The target is a virion structural protein from an unclassified member of the Caudoviricetes, the tailed phages. The sequence used here may be one domain of it. The site spans a helix, neighbouring strands and a short loop.

Target sequence: MSLAGAILISTTIVSGIYAGGSSETTTKMESIDSCWKAVGAIQDTTAANGTKVKVVRTQAGVVLEYEFDNKNIRREMSCVSM

Starting binder, an antibody Fv: VH: QVQLQHSGGGLEQPGGSLRISCAASGFTFSSTYMSWVRQAPGKGLQWVSTISRGGSSAHYADSVRGRFTVSRDTSKNMVYLQMNSLRVEDTALYYCVKDNSGFDFWGQGTLVTVSS VL: DIQMTQSPATLSVSPGETVTLSCRASQSVEEYLAWYRHKAGQAPMILVSGGSTLESGAPARFSGSGYGTEFTLTITSLQSEDFAVYYCLQWREYPFTFGQGTKVEVK

This is the structural model for those sequences.
Amino acid sequence: MSLAGAILISTTIVSGIYAGGSSETTTKMESIDSCWKAVGAIQDTTAANGTKVKVVRTQAGVVLEYEFDNKNIRREMSCVSM
Amino acid sequence: QVQLQHSGGGLEQPGGSLRISCAASGFTFSSTYMSWVRQAPGKGLQWVSTISRGGSSAHYADSVRGRFTVSRDTSKNMVYLQMNSLRVEDTALYYCVKDNSGFDFWGQGTLVTVSS
Amino acid sequence: DIQMTQSPATLSVSPGETVTLSCRASQSVEEYLAWYRHKAGQAPMILVSGGSTLESGAPARFSGSGYGTEFTLTITSLQSEDFAVYYCLQWREYPFTFGQGTKVEVK
């Protein structure tokens, strides 16, 4: 089967002194290469507002960990070929 | 089978420039971080630089930041290290490394010698 | 920066012996630790990733253990090709750092 592209999977987990929650989004990308470039752009944008972001490489992808407005945010991102 | 083929290398004077290259095959290049590691004569291994899967992020050891630029060309399965403002202490064997869960495959290395 | 300290610096042993090498991190690297064998004139070879996962090309006589700050590599029944320098690497965070190496040499 010809590859149609890739899926960007992003899971955001919020925790802290309030009850935690999570959400997941998937975005269709034109290629695995463009998917990883989008992950990089999200990293840059998250940090660009002066937010201190910890970037952790994983086997599946990238995890961003940061604190905003007394909440701990963990955003896990990966790219899967179609 | 994974292959990492080095090219470039050689002798330069301090202050000079050199680009070394690595051609990759046998794995999904676009989904793999690529790194450069060097070993100076009589010394241990030193991480130099890493380029992200999509090429949007690059990271450098303090000793080379501002002087070296890592890049990749996904269409050609190539990784590059542009070395500017070379110093004698940059003399080393430079390895191109497949960087998937640690540095799991290493090229044969290319020698860079910086001397007057 | 995370400093990686290997011990011993040098180990003199005979073929067939079992040895244990140590790697200590200055702060937790979780499981993001790999071990390498580096023979003179050859590229380093990965032995263990993730602290304890034996890599597919590595001989079964190698095993890794540890999590966080303390890690060991055990080599059972040393072979002639095992007389080399061994490095640990943390890739938990940039800058990625190697230990100084442990030289395993024939007694």
């Amino acid at each position: 089967m010809s590859l149609a592209g890739a899926i960007l999977i992003s899971t955001t987990i919020v925790s802290g002194i309030y009850a935690g929650g999570s959400s997941e989004t998937t975005t269709k990308m034109e290629s695995i290469d463009s998917c990883w470039k989008a992950v990089g752009a999200i990293q840059d944008t998250t940090a660009a507002n002066g937010t201190k972001v910890k970037v952790v490489r994983t086997q599946a992808g990238v995890v961003l960990e940061y604190e905003f407005d007394n909440k701990n945010i963990r955003r896990e991102m990966s790219c899967v070929s179609m | 089978q994974v292959q990492l083929q080095h090219s470039g290398g050689g002798l330069e004077q301090p202050g000079g420039s050199l680009r070394i290259s690595c051609a990759a095959s046998g794995f999904t290049f676009s989904s793999t971080y690529m790194s450069w590691v060097r070993q100076a004569p009589g010394k241990g291994l030193q991480w130099v630089s890493t380029i992200s899967r999509g090429g949007s992020s690059a990271h450098y050891a303090d000793s080379v930041r501002g002087r070296f630029t890592v890049s990749r060309d996904t269409s050609k399965n190539m990784v590059y290290l542009q070395m500017n403002s070379l110093r004698v202490e940059d003399t080393a064997l430079y390895y191109c490394v497949k960087d998937n869960s640690g540095f799991d495959f290493w090229g044969q290395g290319t020698l860079v010698t910086v001397s007057s | 920066d995370i400093q990686m300290t290997q011990s011993p610096a040098t180990l003199s042993v005979s073929p067939g012996e079992t040895v244990t090498l140590s790697c200590r991190a200055s702060q937790s690297v979780e499981e993001y630790l790999a071990w390498y064998r580096h023979k003179a004139g050859q590229a380093p070879m990965i032995l263990v990733s993730g602290g304890s996962t034996l890599e597919s090309g590595a001989p079964a006589r190698f095993s890794g253990s540890g999590y966080g700050t303390e890690f060991t590599l055990t080599i059972t029944s040393l072979q002639s090709e095992d007389f080399a320098v061994y490095y640990c690497l943390q890739w938990r965070e940039y800058p990625f750092t190697f230990g100084q190496g442990t030289k395993v040499e024939v007694k």

Binder residues carry H: for the heavy chain or L: for the light chain, and target residues have no prefix. Numbering runs sequentially along each chain instead of following an antibody scheme. Each variant is compared with the parent, the best design so far. All structures and binding effects described here come from computation, not from measurement.

## Variant 1

What would you expect from applying H:S31N/H:S101Y to the starting binder?

Result: Expect stronger binding, probably. The starting design cannot be placed reliably on the target. In the variant, H:Asn31 in CDR-H1 hydrogen-bonds to Trp36, and H:Tyr101 in CDR-H3 rests against Gln59. Both reach farther than serine, which may help seat the binder. This variant becomes the parent.

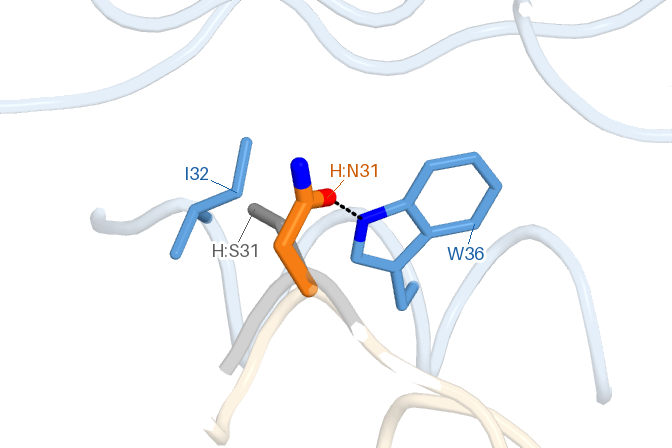
H:S31N with Ile32 and Trp36; close-ups show the old side chain in gray, the new one in orange and target residues in blue. Each close-up shows one of several predicted models, with close polar atoms joined by dashes; the text counts only contacts that most of the models share.

## Variant 2

Suppose H:R53Q/H:G54K is introduced. What happens to binding?

Result: Predicted binding decreases sharply. In the parent's CDR-H2, H:Arg53 lies against Trp36 and the backbone of H:Gly54 hydrogen-bonds to Lys37. The variant has no dependable pose. A lysine replacing glycine might strain the loop or repel Lys37, though the two swaps cannot be separated. The parent stays.

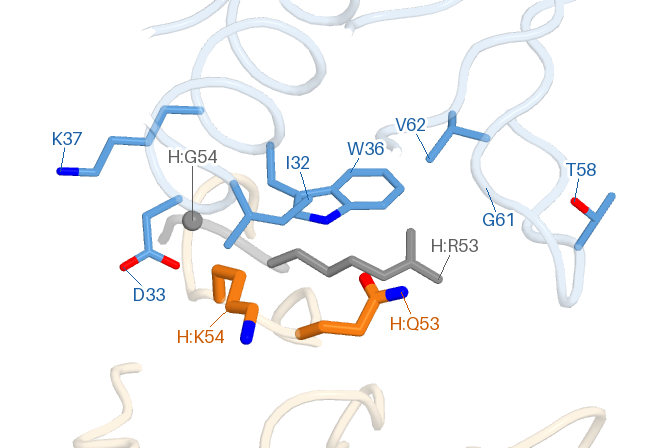
H:R53Q/H:G54K with Asp33, Trp36 and Lys37.

## Variant 3

Could H:R53Y/L:R92Q cost the binder some of its grip?

Result: No, the modelled grip stays about as before. H:Tyr53 keeps the Trp36 contact and adds Val39 and Val62. In CDR-L3, L:Gln92 touches Lys54, removing a like-charge pairing with it but giving up Val56. Elsewhere, heavy-chain hydrogen bonds are both made and broken, so gains and losses may cancel. Neither swap is kept.

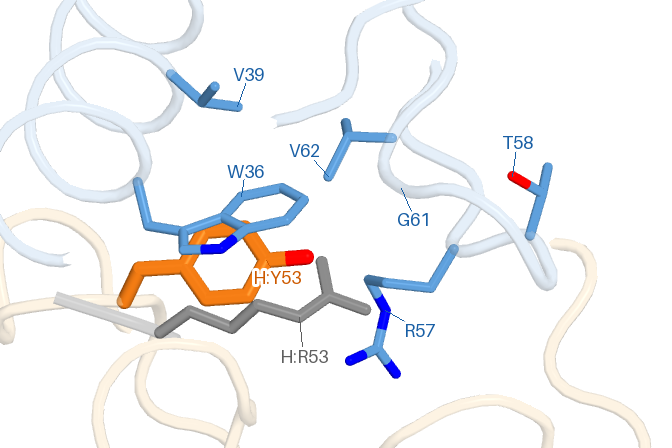
H:R53Y with Trp36, Val39 and Val62.

## Variant 4

What would you expect from H:Y101Q/L:Y32V?

Result: Expect weaker binding, likely. In the parent, H:Tyr101 meets Gln59 and L:Tyr32 in CDR-L1 meets Val56. With both rings gone, the binder's placement becomes uncertain, perhaps because smaller side chains cover this strand and loop less well. The parent is unchanged.

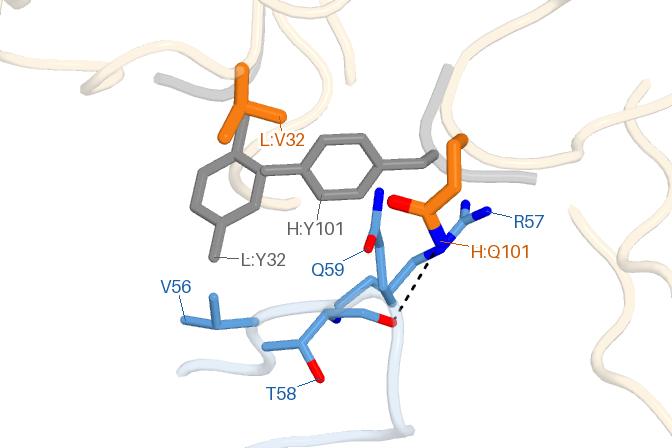
H:Y101Q/L:Y32V with Val56, Arg57, Thr58 and Gln59.

## Variant 5

What happens to binding with H:D99E/L:Y94S?

Result: Binding is predicted to decrease. In the parent, H:Asp99 in CDR-H3 holds Arg57 through a salt bridge and a backbone hydrogen bond, while L:Tyr94 in CDR-L3 only grazes it. Glutamate keeps the charge, but its extra length may spoil the geometry. No reliable pose emerges to check this, and both swaps are dropped.

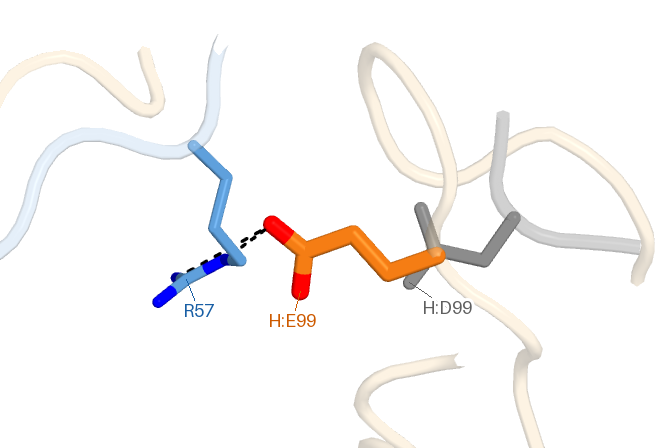
H:D99E with Arg57.

## Variant 6

Could H:S30K/L:Y32N loosen the binder's grip?

Result: Yes, the predicted grip loosens. H:Ser30 in CDR-H1 only brushes Ile32, Asp33 and Trp36 in the parent, while L:Tyr32 leans on Val56. Losing that ring is one plausible cause, but the variant's pose is too uncertain for contacts to explain the result. The parent stands.

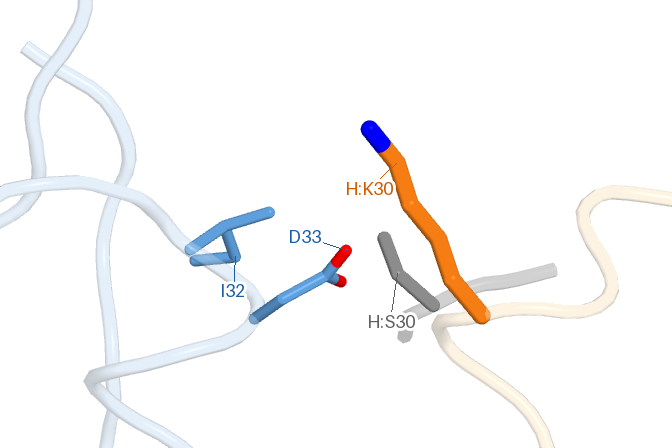
H:S30K with Ile32 and Asp33.

## Variant 7

What would you expect if H:S30T/H:D99S were applied?

Result: Expect much weaker binding. The variant settles into no trustworthy pose. Threonine is a modest change at a position that hardly meets the target, whereas H:Ser99 lacks the charge needed for the Arg57 salt bridge. That loss seems the likelier cause. Neither swap carries forward.

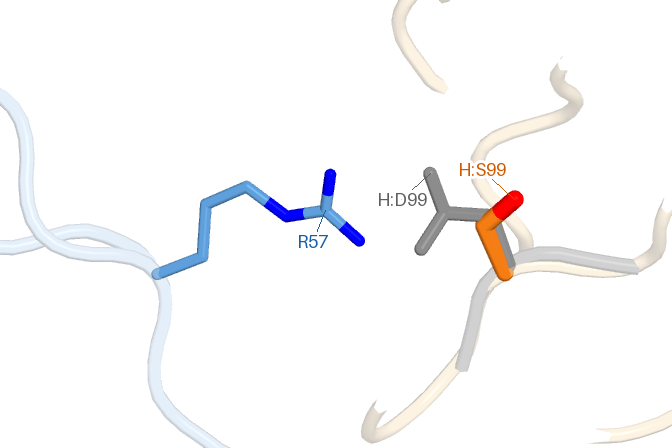
H:D99S with Arg57, the variant laid onto the parent's pose.

## Variant 8

Suppose H:R53P/L:F96D is introduced. How does binding respond?

Result: Predicted binding increases greatly. L:Phe96 in CDR-L3 simply lies against Arg57, whereas L:Asp96 forms a salt bridge with it, giving that arginine a second acidic partner alongside H:Asp99. H:Pro53 preserves the contact with Trp36 and may stiffen CDR-H2.

H:Tyr33 now meets Trp36, and H:Thr50 and H:Asp99 close in on Arg57, although hydrogen bonds to Lys37 and Asp33 disappear. A closer fit around Trp36 and Arg57 appears to outweigh those losses, with neither swap tested alone. This variant becomes the parent.

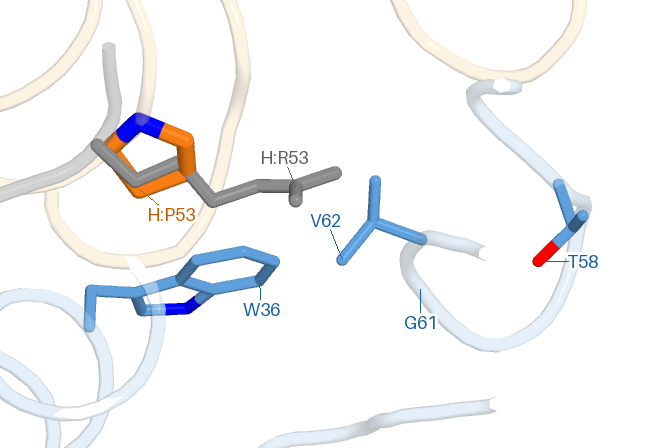
H:R53P with Trp36, Thr58, Gly61 and Val62.

## Variant 9

Could H:Y33I/H:T50P cost the binder some grip?

Result: Yes, the modelled grip loosens greatly. H:Tyr33 in CDR-H1 spans Trp36 and Arg57, but isoleucine reaches only Arg57. H:Pro50 in CDR-H2 loses threonine's contact with Arg57 and may distort the backbone. The H:Asn31 hydrogen bond to Trp36 also goes, as does H:Asp99's packing against Arg57. The parent stays.

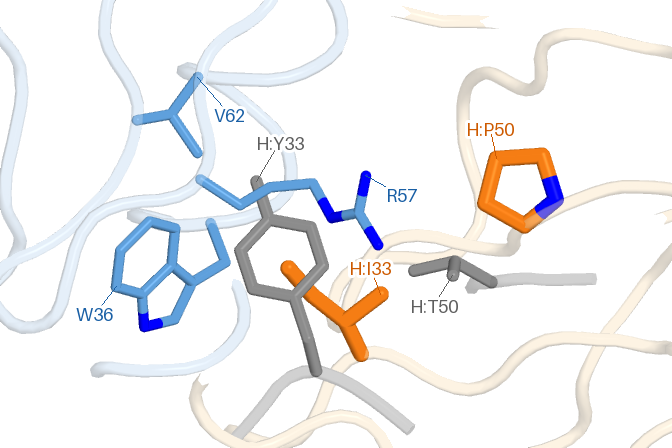
H:Y33I/H:T50P with Trp36, Arg57 and Val62.

## Variant 10

What would you expect from H:Y33F/H:S52F?

Result: Expect stronger binding, probably. H:Ser52 in CDR-H2 has no lasting contact, whereas H:Phe52 sits against Trp36, Gln43 and Val62, apparently filling unused space. H:Phe33 still spans Trp36 and Arg57 and, without the hydroxyl, also meets Gly61. H:His59 gains a hydrogen bond to Gln43. Nonpolar rings seem to suit this patch, and both swaps pass into the new parent.

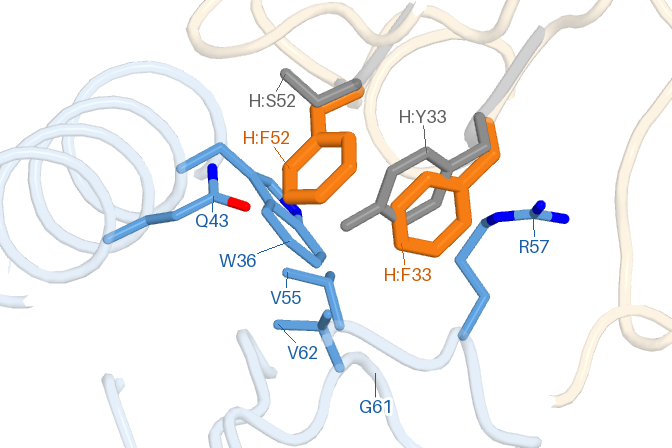
H:Y33F/H:S52F with Trp36, Gln43, Arg57, Gly61 and Val62.

## Variant 11

What happens to binding with H:F52S/H:P53R?

Result: Computed binding decreases. Both swaps restore starting residues. H:Ser52 gives up the ring's contacts with Trp36, Gln43 and Val62, while H:Arg53 still touches Trp36. H:Phe33 shifts from Trp36 to Val62, and contacts from H:Asn31 to Ile32 and H:Thr50 to Arg57 fade. Thinner coverage of Trp36 may contribute. The parent is retained.

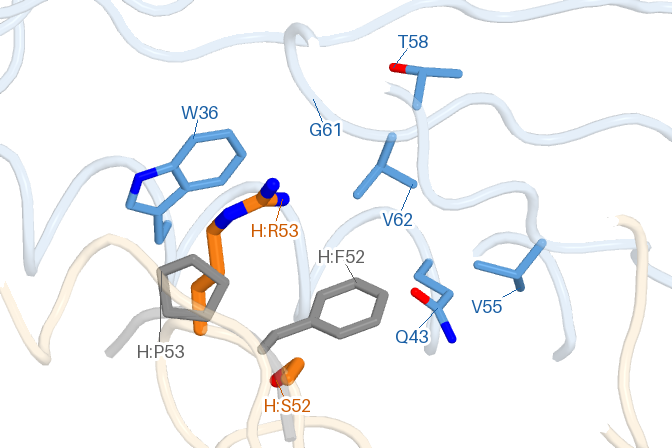
H:F52S/H:P53R with Trp36, Gln43 and Val62.

## Variant 12

Could H:F33Y/L:Y94S weaken the binder's hold?

Result: Yes, the predicted hold is far weaker. H:Tyr33 keeps Trp36 and Arg57 and hydrogen-bonds to the Gly61 backbone. In this parent, however, L:Tyr94 lies against Val55 and Arg57 and hydrogen-bonds to the latter, and serine does none of this. Gln43 also loses H:Phe52 and H:His59. The new hydrogen bond seemingly cannot make up the difference, and the variant is set aside.

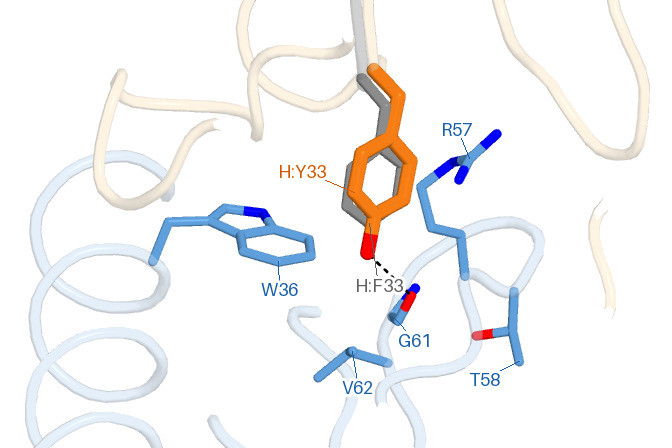
H:F33Y with Trp36, Arg57 and Gly61.

## Variant 13

What would you expect if the binder carried H:F52T/H:S57Y?

Result: Expect much weaker binding. H:Thr52 loses the contacts with Trp36, Gln43 and Val62. Further along CDR-H2, H:Tyr57 trades serine's hydrogen bond to Gln43 for one to Asp44, and lies along Gly40, Gln43 and Asp44. H:His59 also lets go of Gln43. These new contacts appear a poor substitute for those lost. The parent stays.

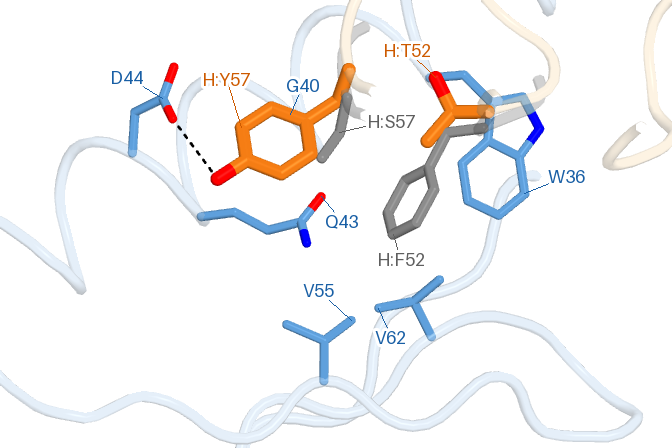
H:F52T/H:S57Y with Trp36, Gly40, Gln43, Asp44 and Val62.

## Variant 14

Suppose H:F33Y/H:P53N is introduced. What happens to binding?

Result: Modelled binding falls steeply. H:Tyr33 retains Arg57 but loses Trp36 and Gly61, and H:Asn53 merely skims Trp36 where proline rests against it. H:Phe52 also moves from Gln43 to Gly40. Tyrosine does reach Trp36 in designs with H:Pro53, so the loss may reflect the combination. Neither swap is kept.

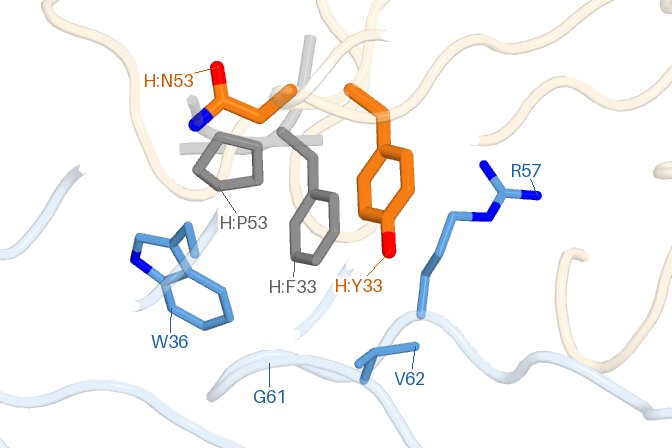
H:F33Y/H:P53N with Trp36, Arg57, Gly61 and Val62.

## Variant 15

Could H:P53S/H:S57G cost the binder some of its grip?

Result: Yes, the computed grip loosens greatly. H:Ser53 still touches Trp36 and adds a hydrogen bond to Asp33, but H:Gly57 forfeits the one to Gln43, and H:Phe52 slips off Trp36. Removing a proline and adding a glycine could also make CDR-H2 too flexible to hold that ring in place. The parent stands.

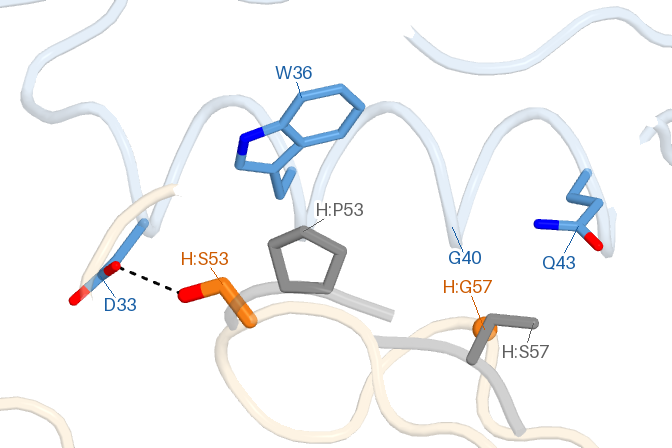
H:P53S/H:S57G with Asp33, Trp36, Gly40 and Gln43.

## Variant 16

What would you expect from H:N31Y/H:H59W?

Result: Expect far weaker binding. H:Tyr31 keeps the Ile32 contact but exchanges asparagine's hydrogen bonds to Trp36 and the Cys79 backbone for one to Ser81. H:Trp59 in CDR-H2 presses against Gln43 and Val55 without histidine's hydrogen bond to Gln43. Added bulk seems not to replace well-placed polar groups here. Both swaps are dropped.

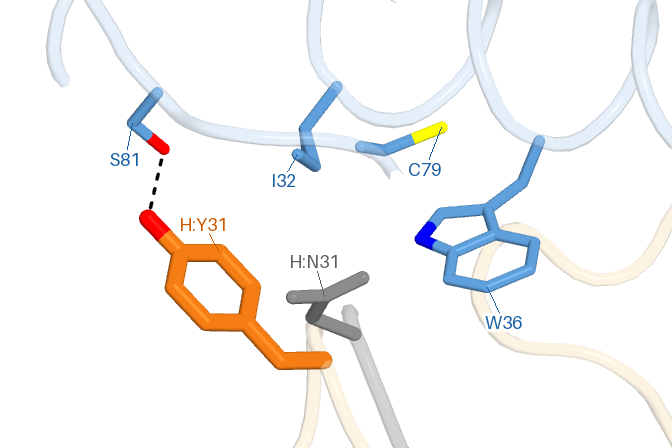
H:N31Y with Ile32, Trp36, Cys79 and Ser81.

## Variant 17

How does binding respond to H:F33W/L:R92Y?

Result: Predicted binding decreases sharply. H:Trp33 keeps phenylalanine's contacts and adds Val62, but H:Phe52 loses Trp36, possibly through crowding. L:Tyr92 hydrogen-bonds to Lys54 and removes a like charge near Arg74, yet sacrifices the salt bridge to Glu65. The bridge between L:Glu93 and Lys54 also breaks. New CDR-H2 hydrogen bonds to Lys37 and Asp44 apparently fail to compensate, and the parent stays.

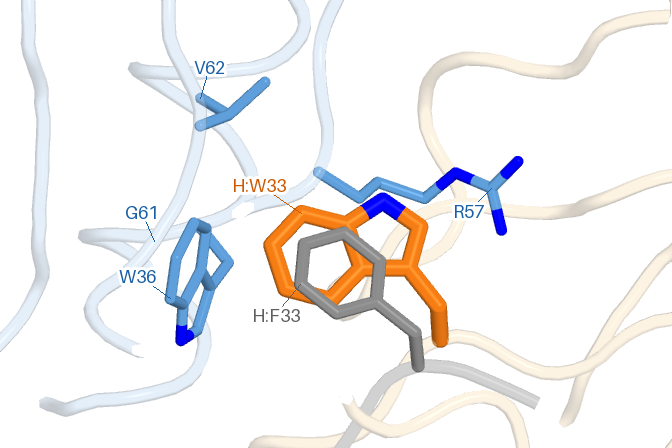
H:F33W with Trp36, Arg57, Gly61 and Val62.

## Variant 18

Could H:Y101T/L:Y32H loosen the grip?

Result: Yes, the grip is predicted to loosen. H:Thr101 still meets Thr58 and Gln59, but L:His32 only grazes Val56, where tyrosine covers both Val56 and Thr58. H:Phe52 moves from Trp36 and Gln43 toward Val55 and Arg57, and H:His59 loses its hydrogen bond, suggesting a wider shift in how the binder sits. The parent is kept.

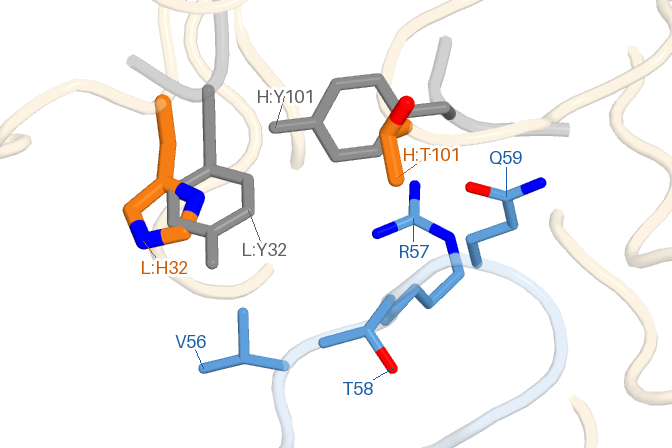
H:Y101T/L:Y32H with Val56, Arg57, Thr58 and Gln59.

## Which design comes out best?

Variant 10 does, with far stronger predicted binding than the start and a confidently modelled interface. It carries H:S31N/H:Y33F/H:S52F/H:R53P/H:S101Y/L:F96D.

Final sequence: VH: QVQLQHSGGGLEQPGGSLRISCAASGFTFSNTFMSWVRQAPGKGLQWVSTIFPGGSSAHYADSVRGRFTVSRDTSKNMVYLQMNSLRVEDTALYYCVKDNYGFDFWGQGTLVTVSS VL: DIQMTQSPATLSVSPGETVTLSCRASQSVEEYLAWYRHKAGQAPMILVSGGSTLESGAPARFSGSGYGTEFTLTITSLQSEDFAVYYCLQWREYPDTFGQGTKVEVK

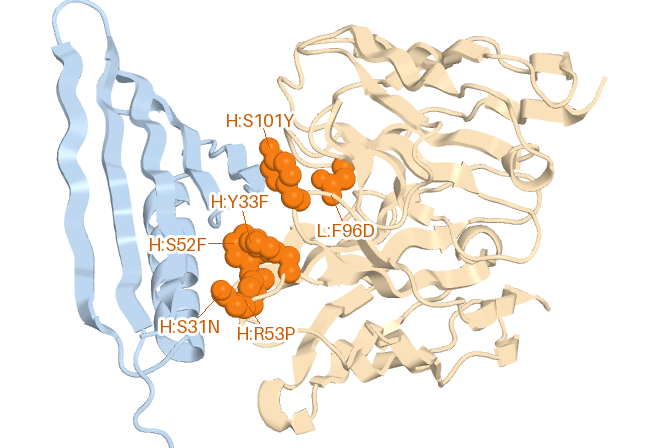
The whole final complex, with the target pale blue, the binder pale orange and side chains that differ from the start as orange spheres.

## What does this target want from a binder?

The predictions favor enclosing Trp36 and Arg57, although swaps come in pairs, so each position's preference is an inference. Around Trp36 they favor nonpolar rings: H:Phe52, H:Pro53 and H:Phe33, which also reaches Arg57. Around Arg57 they favor the short acids H:Asp99 and L:Asp96, with packing from H:Thr50 and the aromatic L:Trp91 and L:Tyr94.

Nearby, the favored residues are modestly sized hydrogen-bond partners: H:Asn31 for Trp36 and the Cys79 backbone, H:Ser56 for the Trp36 backbone, and H:Ser57 and H:His59 for Gln43. The rings of L:Tyr32 and H:Tyr101 cover Val56, Thr58 and Gln59, while L:Arg92 and L:Glu93 offer opposite charges to Glu65 and Lys54.

The predictions disfavor variants that replace H:Asp99, shrink the interface's aromatic side chains, or put large rings in place of the polar residues at H:31, H:57 and H:59. Extra contacts elsewhere are not expected to help when they come at the expense of the fit around Trp36 and Arg57.